# Side-chain choices in a minibinder for a DUF3883 protein

The surface covered by this binder is a group of β-strands with hydrophobic side chains, bordered by helices and loops that add polar and charged groups. It belongs to a DUF3883 domain-containing protein from Priestia megaterium.

Target sequence: MGFNGEILVLNCEKQDLINHGRPDLAEQVVHTSVIEGDGAGFNTLSFTPHGEPKFIEVKTTTGGKGTPFTMTLNEVAFSEIHANHYYLYRLYNYNRIMNSGELYILEGDISRERELLATQFRVY

Starting binder, 94 residues: MEKIEFKPLKSNKERLEAVKELIKRYKDGDIDLVILMAYFDAFFGIKNPTKVVKEIIEHSKKNLLKGKDEKLAKKYISELEKYKDELEKEIEAN

Backbone model:
């Protein structure tokens, strides 16, 4: 589910760049989950039509707009450090058969945009 | 101050201006290494953007709170300086 939602966003990002006359940037969009897997702080590198980097974390749910989601500490920290280039794409009402869904976007430092509740801890 | 806007780079003159701006912004501290590497990927015709992104991810995992990595920074600045010199030579040859 999450992987397919990431692919949907990836393809939409590429198409948006093509539609804005930037197929050169569309060729440089990278789906990072395929490269490294989880834990990178973002799962897609894309660009605005003006070439500004977009570090995107896609969070997919079949649930409604208000469905809570989790972030790792690495993801939150990345959003704080690179707030001017960080985008959280919430893909909700995701339909697996149609490969479709609805999107809202949180921009910037996620800790400033939403309340965070710690739910999991790793003990060493 | 971290955002840099570039129109499509269709000429060597435009590419030269973009390279100079990236180097300047990084040296001035206006962008960090992660942002420099992302712009490098976008604007310099990288055949393997996957490799650049892998280095961004590896760097970010190691240095989430501090984006300093002098060895990696020297690598990317050296590549940008080399590309700048090549563009200057090509422009002078025309």
């Amino acid at each position: 589910m999450g992987f397919n939602g990431e692919i949907l966003v990836l393809n939409c990002e590429k198409q948006d760049l093509i539609n804005h006359g930037r197929p050169d940037l569309a060729e440089q969009v990278v789906h990072t989950s395929v490269i490294e897997g989880d834990g990178a702080g973002f799962n897609t590198l894309s660009f605005t039509p003006h070439g500004e980097p977009k570090f995107i974390e896609v969070k997919t749910t079949t649930g409604g707009k208000g469905t809570p989601f989790t972030m790792t500490l690495n993801e939150v920290a990345f959003s704080e450090i690179h707030a001017n280039h960080y985008y959280l794409y919430r893909l909700y009402n995701y339909n697996r058969i149609m490969n479709s869904g609805e999107l809202y976007i949180l921009e910037g430092d996620i800790s400033r945009e939403r309340e965070l509740l710690a739910t999991q801890f790793r003990v060493y | 101050m971290e955002k840099i806007e570039f129109k499509p780079l269709k000429s060597n003159k435009e590419r030269l201006e973009a390279v100079k701006e990236l180097i300047k912004r990084y040296k001035d501290g206006d962008i960090d290494l992660v942002i420099l590497m992302a712009y490098f990927d976008a604007f310099f015709g990288i055949k393997n953007p996957t490799k650049v992104v892998k280095e961004i991810i590896e760097h970010s995992k190691k240095n989430l709170l501090k984006g300093k990595d002098e060895k990696l920074a020297k690598k990317y600045i050296s590549e940008l300086e080399k590309y700048k010199d090549e563009l200057e030579k090509e422009i002078e040859a025309n």

The structures are computed, and every effect on binding comes from a prediction model's assessment of the interface, not from measurement.

Initially, the binder's second helix lies across the target's strands, while its third helix follows a long target loop. Each variant is compared with the parent, the best design so far, and its replacements are kept only if it improves on that parent.

## 1. Lys61Leu

Lys61Leu badly underperforms in silico. In the parent, this third-helix lysine forms a salt bridge with target Glu36 and touches Gly39. Leucine cannot pair with a carboxylate, which may be part of the reason the variant finds no reliable placement on the target.

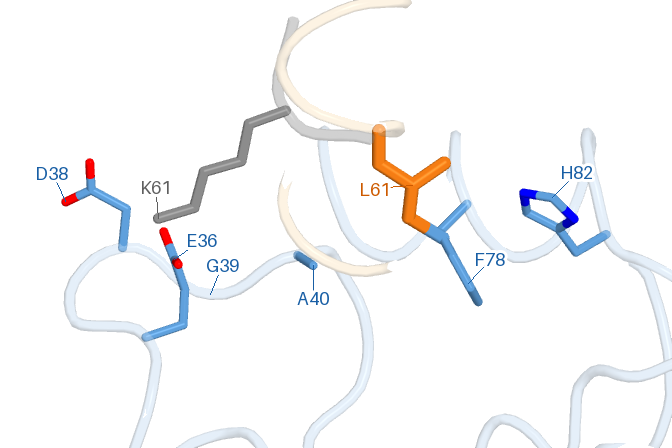
Lys61Leu near target Glu36 and Gly39, with the old side chain in gray, the new one in orange and target residues in blue. Dashes in these pictures mark polar contacts in a single prediction; only those that persist from model to model count as bonds in the text.

## 2. Phe43Arg

With Phe43Arg, the design is predicted to bind much worse. Phe43, in the second helix, has no persistent target contact, yet arginine leaves the docking uncertain. The contacts do not explain this, though a long, charged side chain might disturb the binder's own packing.

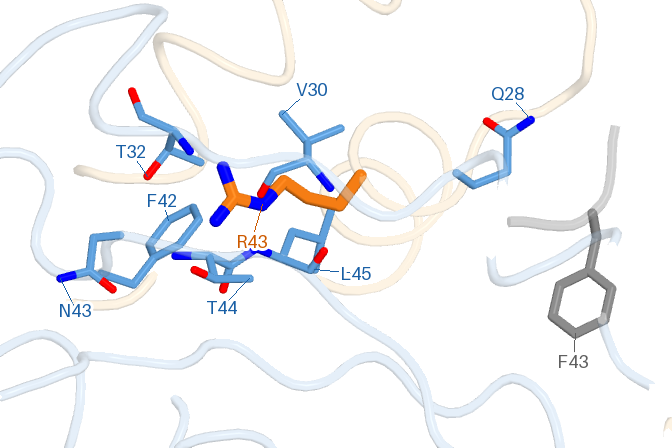
Phe43Arg overlaid on the parent's pose, near target Val30, Phe42 and Leu45.

## 3. Asp41Ile

Asp41Ile outperforms the parent in silico and is carried forward. The second-helix aspartate only grazes target Gln28, Leu45 and Phe47, whereas isoleucine rests against Gln28 and Phe47. Binder Ala42 also gains contact with target Gly51. A carboxylate is costly to bury beside an aromatic ring, so a branched hydrocarbon probably suits this spot better.

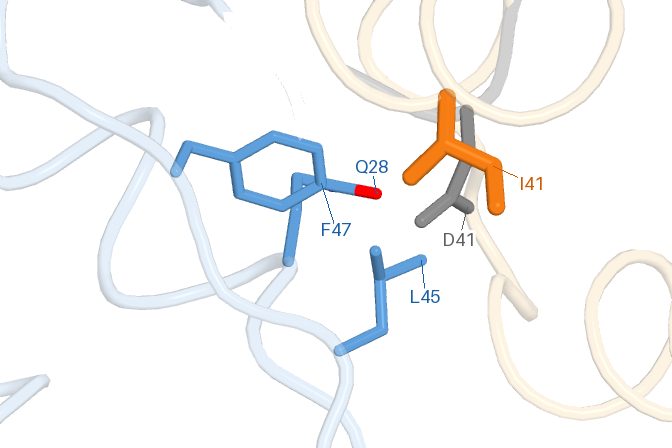
Asp41Ile beside target Gln28, Leu45 and Phe47.

## 4. Ala42Glu and Ile46Val

Together, Ala42Glu and Ile46Val are predicted to bind worse. Glu42 keeps alanine's contacts with target Phe47 and Gly51, reaches Leu25 and forms a salt bridge with Arg22. In the following loop, Val46 preserves the backbone hydrogen bond to target Gln28. Elsewhere, binder Ile35 leaves target Phe55. Neither replacement can be blamed alone, but a new salt bridge clearly does not guarantee improvement.

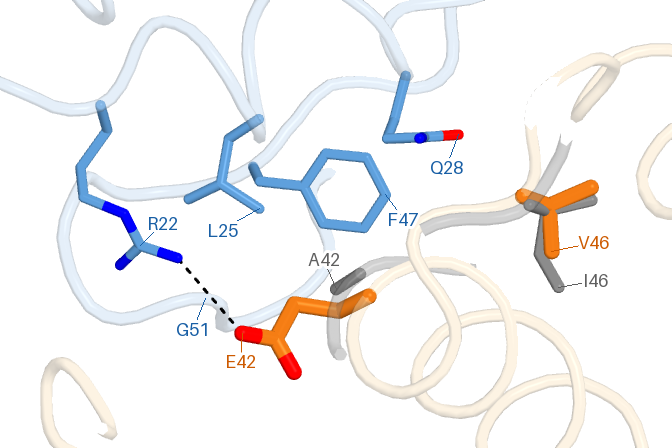
Ala42Glu and Ile46Val with target Arg22, Leu25, Gln28 and Phe47.

## 5. Phe43Ala and Lys54Met

The pair Phe43Ala and Lys54Met is predicted to bind better and becomes the parent. Neither new side chain touches the target steadily, and Lys54's third-helix contact with target Ile35 disappears. The pose shifts, however: binder Asp32 settles against target His82, Ala38 meets Leu45, and Gly45 takes over from Ile46 as the backbone partner of Gln28. The benefit seems indirect and cannot be assigned to either replacement.

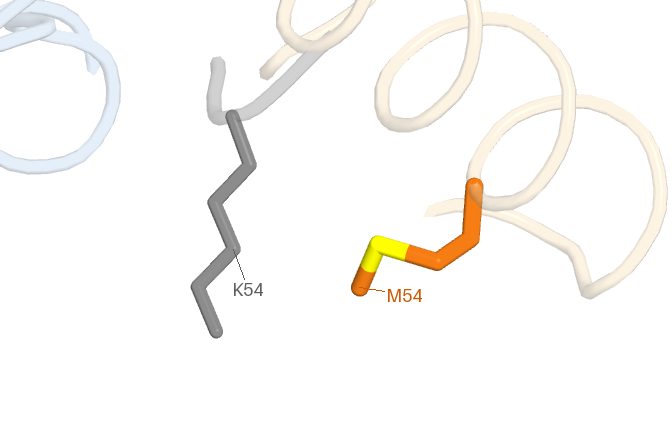
Lys54Met, with the old binder overlaid on the new pose and no target residue close enough to draw.

## 6. Tyr39Phe

Tyr39Phe underperforms in silico. The second-helix tyrosine lies against target Pro53, and phenylalanine touches both Pro53 and Glu52. The binder moves, losing the hydrogen bonds from its Gly45 and Lys61 to target Gln28. The hydroxyl may help position the ring near polar residues, although it has no steady hydrogen bond to the target in this parent.

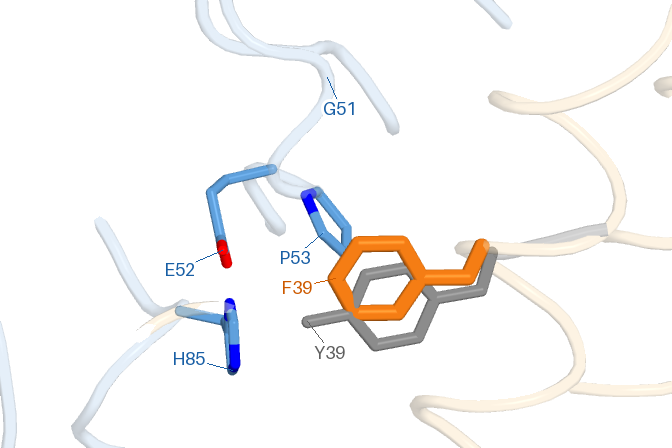
Tyr39Phe near target Glu52, Pro53 and His85.

## 7. Asp32Ser

Predicted binding is far worse with Asp32Ser. The loop aspartate leans on target His82 and hydrogen-bonds to it. Serine instead bonds to target Glu36 in a shifted pose, and binder Gly45 and Lys61 again release Gln28. The shorter, neutral side chain apparently cannot hold the histidine as a carboxylate does.

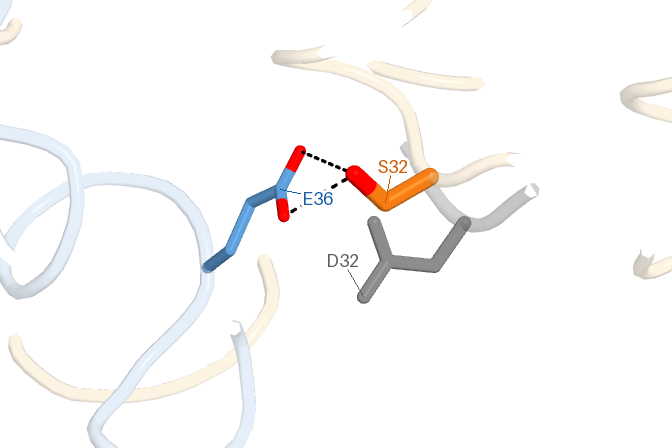
Asp32Ser beside target Glu36, with the old binder overlaid on the new pose.

## 8. Ile46Ala and Leu64Ile

Combining Ile46Ala with Leu64Ile gives a variant that underperforms in silico. Ile46 only brushes target Asp24, while Ala46 makes a backbone hydrogen bond to Gln28. Leu64, in the loop after the third helix, covers target Val30, Thr32 and Leu45, but isoleucine ends up at Ala77 as the binder moves. Leaving that patch is a plausible cost, though the two replacements are not separated.

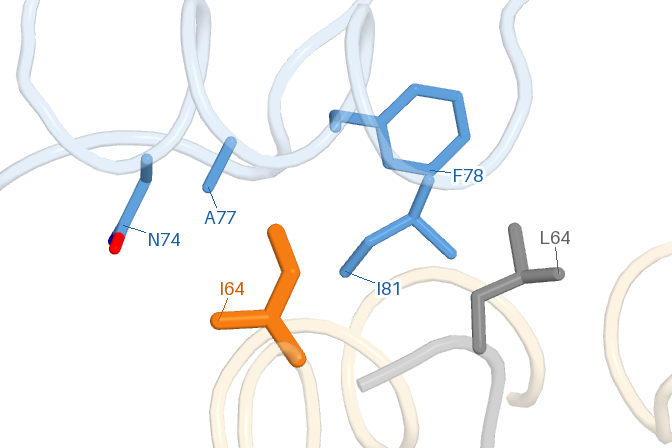
Leu64Ile near target Ala77, Phe78 and Ile81, with the old binder overlaid on the new pose.

## 9. Ile35Gln

Ile35Gln is predicted to bind far worse. The binder's second-helix isoleucine sits against target Phe55, His82 and His85, and glutamine retains only His85. The pose changes, and binder Asp32 loses its hydrogen bond to His82. A polar amide is probably a poor substitute for hydrocarbon among these rings.

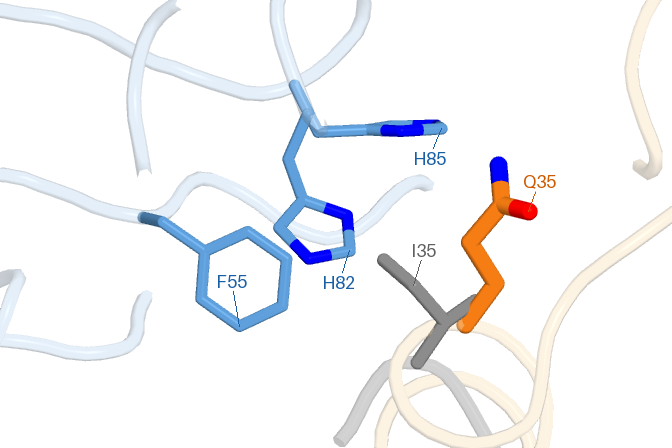
Ile35Gln beside target Phe55, His82 and His85.

## 10. Ile35Leu

Ile35Leu outperforms its parent in silico and is kept. Leucine holds on to target Phe55 and His85 and exchanges His82 for Pro53. It is about as hydrophobic as isoleucine but branches farther from the backbone, which may fit this surface better and generally suits a helix.

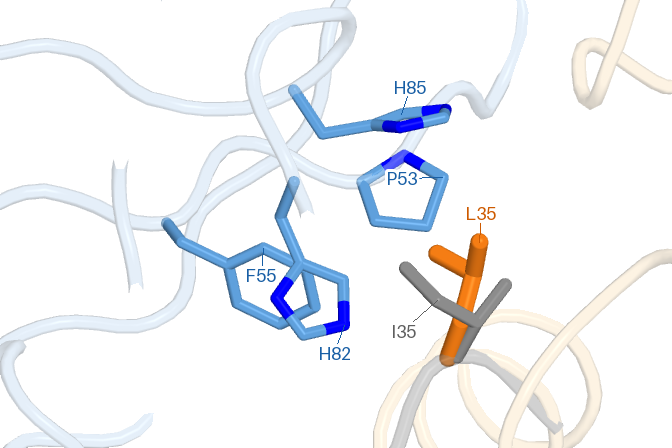
Ile35Leu among target Pro53, Phe55, His82 and His85.

## 11. Tyr39Phe and Leu65Phe

Tyr39Phe with Leu65Phe underperforms heavily in silico. In the current parent, Tyr39 hydrogen-bonds to target Glu52 and His85. Phenylalanine keeps the ring contacts with Glu52 and Pro53 but cannot make those bonds. Loop residue Leu65 nestles among target Thr32, Ile35, Gly37, Ala40 and Phe42, whereas Phe65 moves to Leu73, Asn74 and Ala77 in a shifted pose. The ring may be too bulky for leucine's site, but both replacements could contribute.

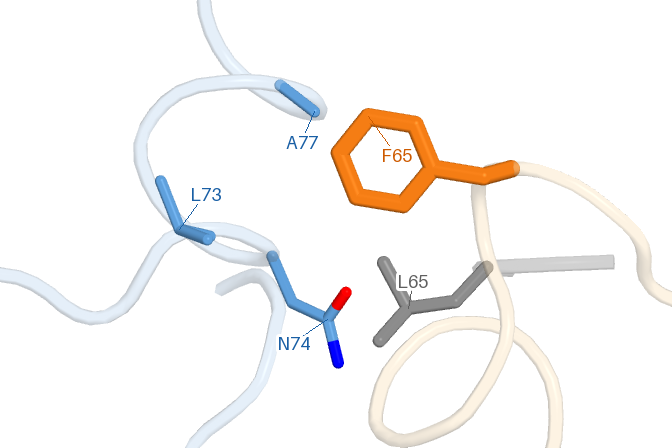
Leu65Phe near target Leu73, Asn74 and Ala77, with the old binder overlaid on the new pose.

## 12. Ala38Arg

Ala38Arg brings a large decline in predicted binding. The alanine's methyl group points from the second helix toward target Leu45, Pro53 and Phe55. With arginine, no dependable complex emerges, probably because this close, nonpolar site accommodates neither its length nor its charge.

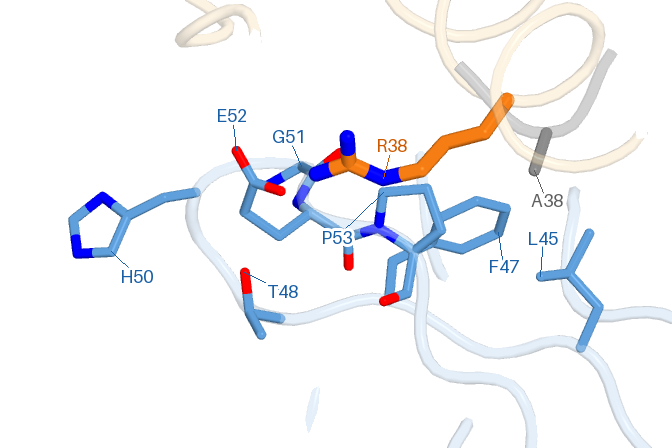
Ala38Arg overlaid on the parent's pose, near target Leu45, Phe47 and Pro53.

## 13. Lys3Gln

Lys3Gln performs about the same as the parent in silico and is not kept. Near the binder's N-terminus, lysine touches target Glu52 and Asn84, while glutamine touches only Glu52. Neither the positive charge nor the Asn84 contact seems to matter much.

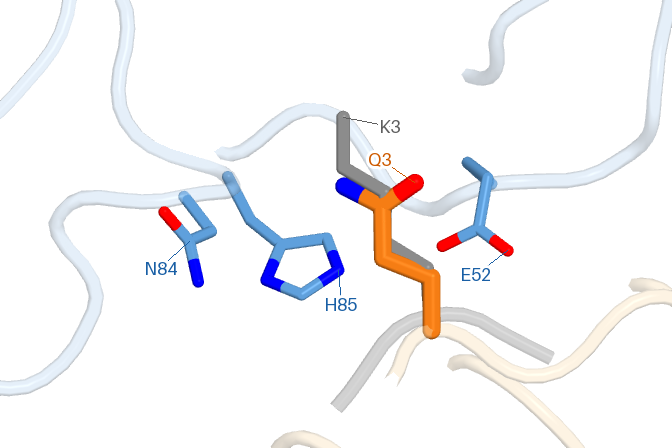
Lys3Gln near target Glu52, Asn84 and His85.

## 14. Lys61Asn

The Lys61Asn variant is predicted to bind worse. In this parent, Lys61 hydrogen-bonds to target Gln28 and lies along Gln28 and Val30. Asparagine bonds instead to the backbone of target Gly39, and the shift takes binder Val34 away from target Phe42. A shorter polar residue seems to lack the necessary reach.

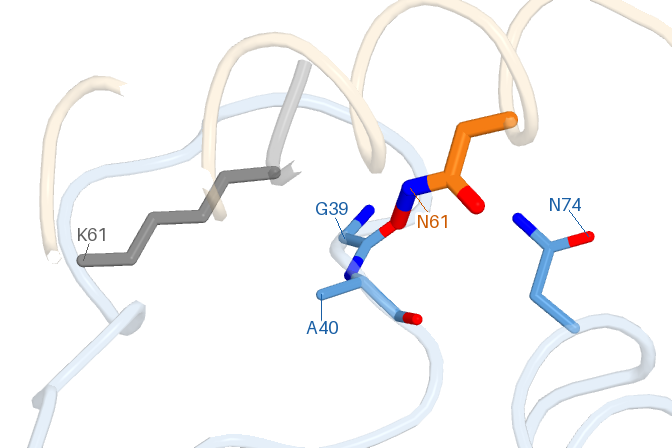
Lys61Asn near target Gly39 and Ala40, with the old binder overlaid on the new pose.

## 15. Leu64Ile and Lys66Arg

Leu64Ile and Lys66Arg jointly underperform in silico. As the pose shifts, position 64 again leaves target Val30, Thr32 and Leu45, this time for Asn74, Ala77 and Ile81. Arg66, in the same loop, loses lysine's contact with target Gly37. Both variants containing Ile64 show this departure, suggesting that leucine's shape matters, though that replacement is never tested alone.

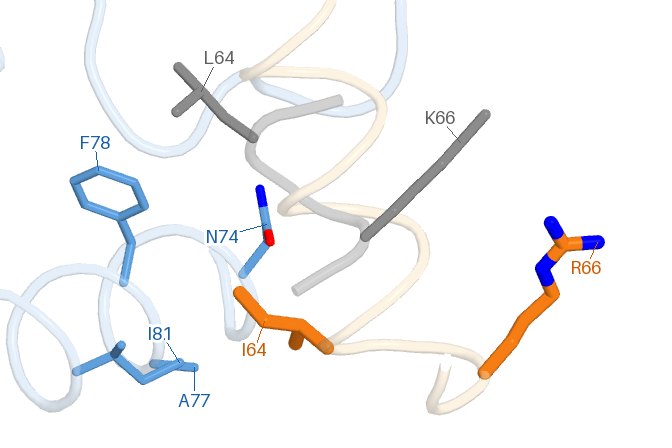
Leu64Ile and Lys66Arg with target Asn74, Ala77 and Ile81, the old binder overlaid on the new pose.

## 16. Ile41Met

Predicted binding is worse with Ile41Met. Methionine keeps target Phe47 but trades Gln28 for Leu45. The binder shifts, and its Leu35 and Ala38 lose target Pro53 and Phe55, respectively. Hydrophobicity alone appears insufficient, and compact isoleucine may seat the helix better than a flexible chain.

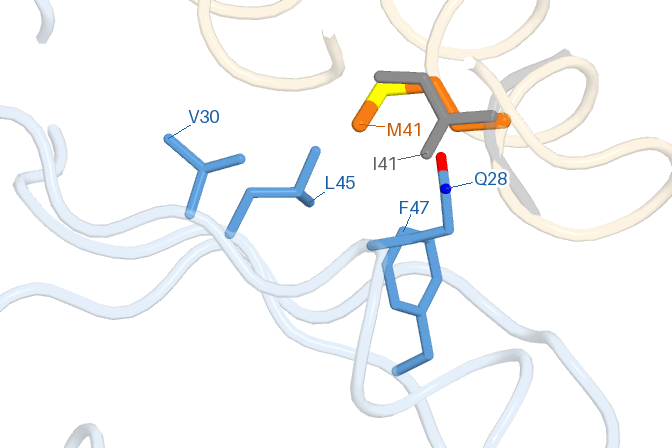
Ile41Met beside target Gln28, Leu45 and Phe47.

## 17. Tyr39Pro and Leu65Phe

Tyr39Pro plus Leu65Phe is predicted to bind much worse. The variant cannot be placed with confidence. Proline removes the ring and hydroxyl that engage target Glu52, Pro53 and His85, and it tends to break helices. Phe65 may also crowd leucine's site beside target Phe42, so the blame cannot be divided.

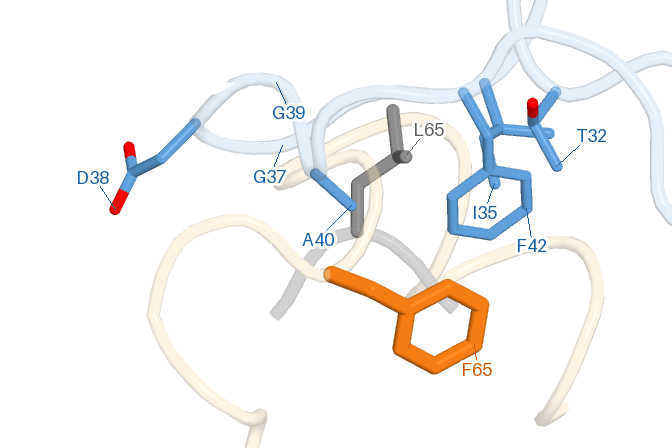
Leu65Phe overlaid on the parent's pose, near target Thr32, Ile35, Ala40 and Phe42.

## 18. Lys61Glu

Lys61Glu underperforms by a wide margin in silico. Lysine's contacts with target Gln28 and Val30 give way to one with Gly39 as the binder moves. Glutamate may be repelled by the acidic Glu36 and Asp38 in that target loop. Since leucine and asparagine also fall short, length and positive charge together probably matter here.

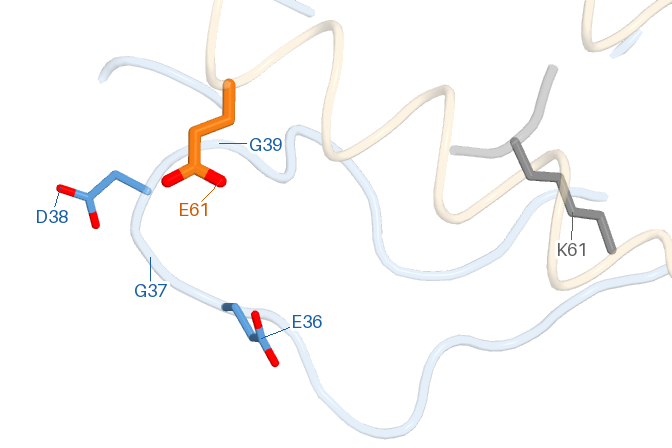
Lys61Glu near target Glu36, Asp38 and Gly39, with the old binder overlaid on the new pose.

## What this target wants from a binder

The best design is variant 10, which carries Ile35Leu, Asp41Ile, Phe43Ala and Lys54Met. It is predicted to bind far better than the starting design, with a confidently modelled interface.

Final sequence: MEKIEFKPLKSNKERLEAVKELIKRYKDGDIDLVLLMAYFIAAFGIKNPTKVVMEIIEHSKKNLLKGKDEKLAKKYISELEKYKDELEKEIEAN

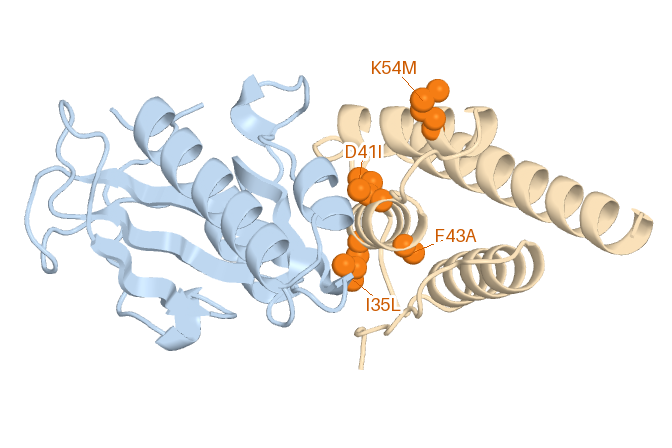
The final complex, with the target in pale blue, the binder in pale orange and side chains that differ from the start as orange spheres.

The predictions favor a closely fitted, nonpolar face on the binder's second helix. Leu35 covers target Pro53 and Phe55, small Ala38 fits beside Leu45, and Ile41 and Ala42 meet Phe47, while Val34 reaches Phe42 and Phe78. Binder Leu64 and Leu65 extend the coverage toward target Val30, Thr32 and Phe42, although the evidence for them comes from paired replacements.

Around this core, the predictions favor specific polar groups: a carboxylate at binder position 32 for target His82, tyrosine at 39 for Glu52 and His85, and lysine at 61, which joins the Gly45 backbone in bonding to Gln28. Ala43 and Met54 appear to help indirectly as a pair, and position 3 tolerates glutamine.

They disfavor polar or charged side chains in the core at 35, 38 and 41, arginine at 43, and removal of those polar anchors. Even conservative replacements can move the whole binder, so each is best judged by its effect on the entire interface.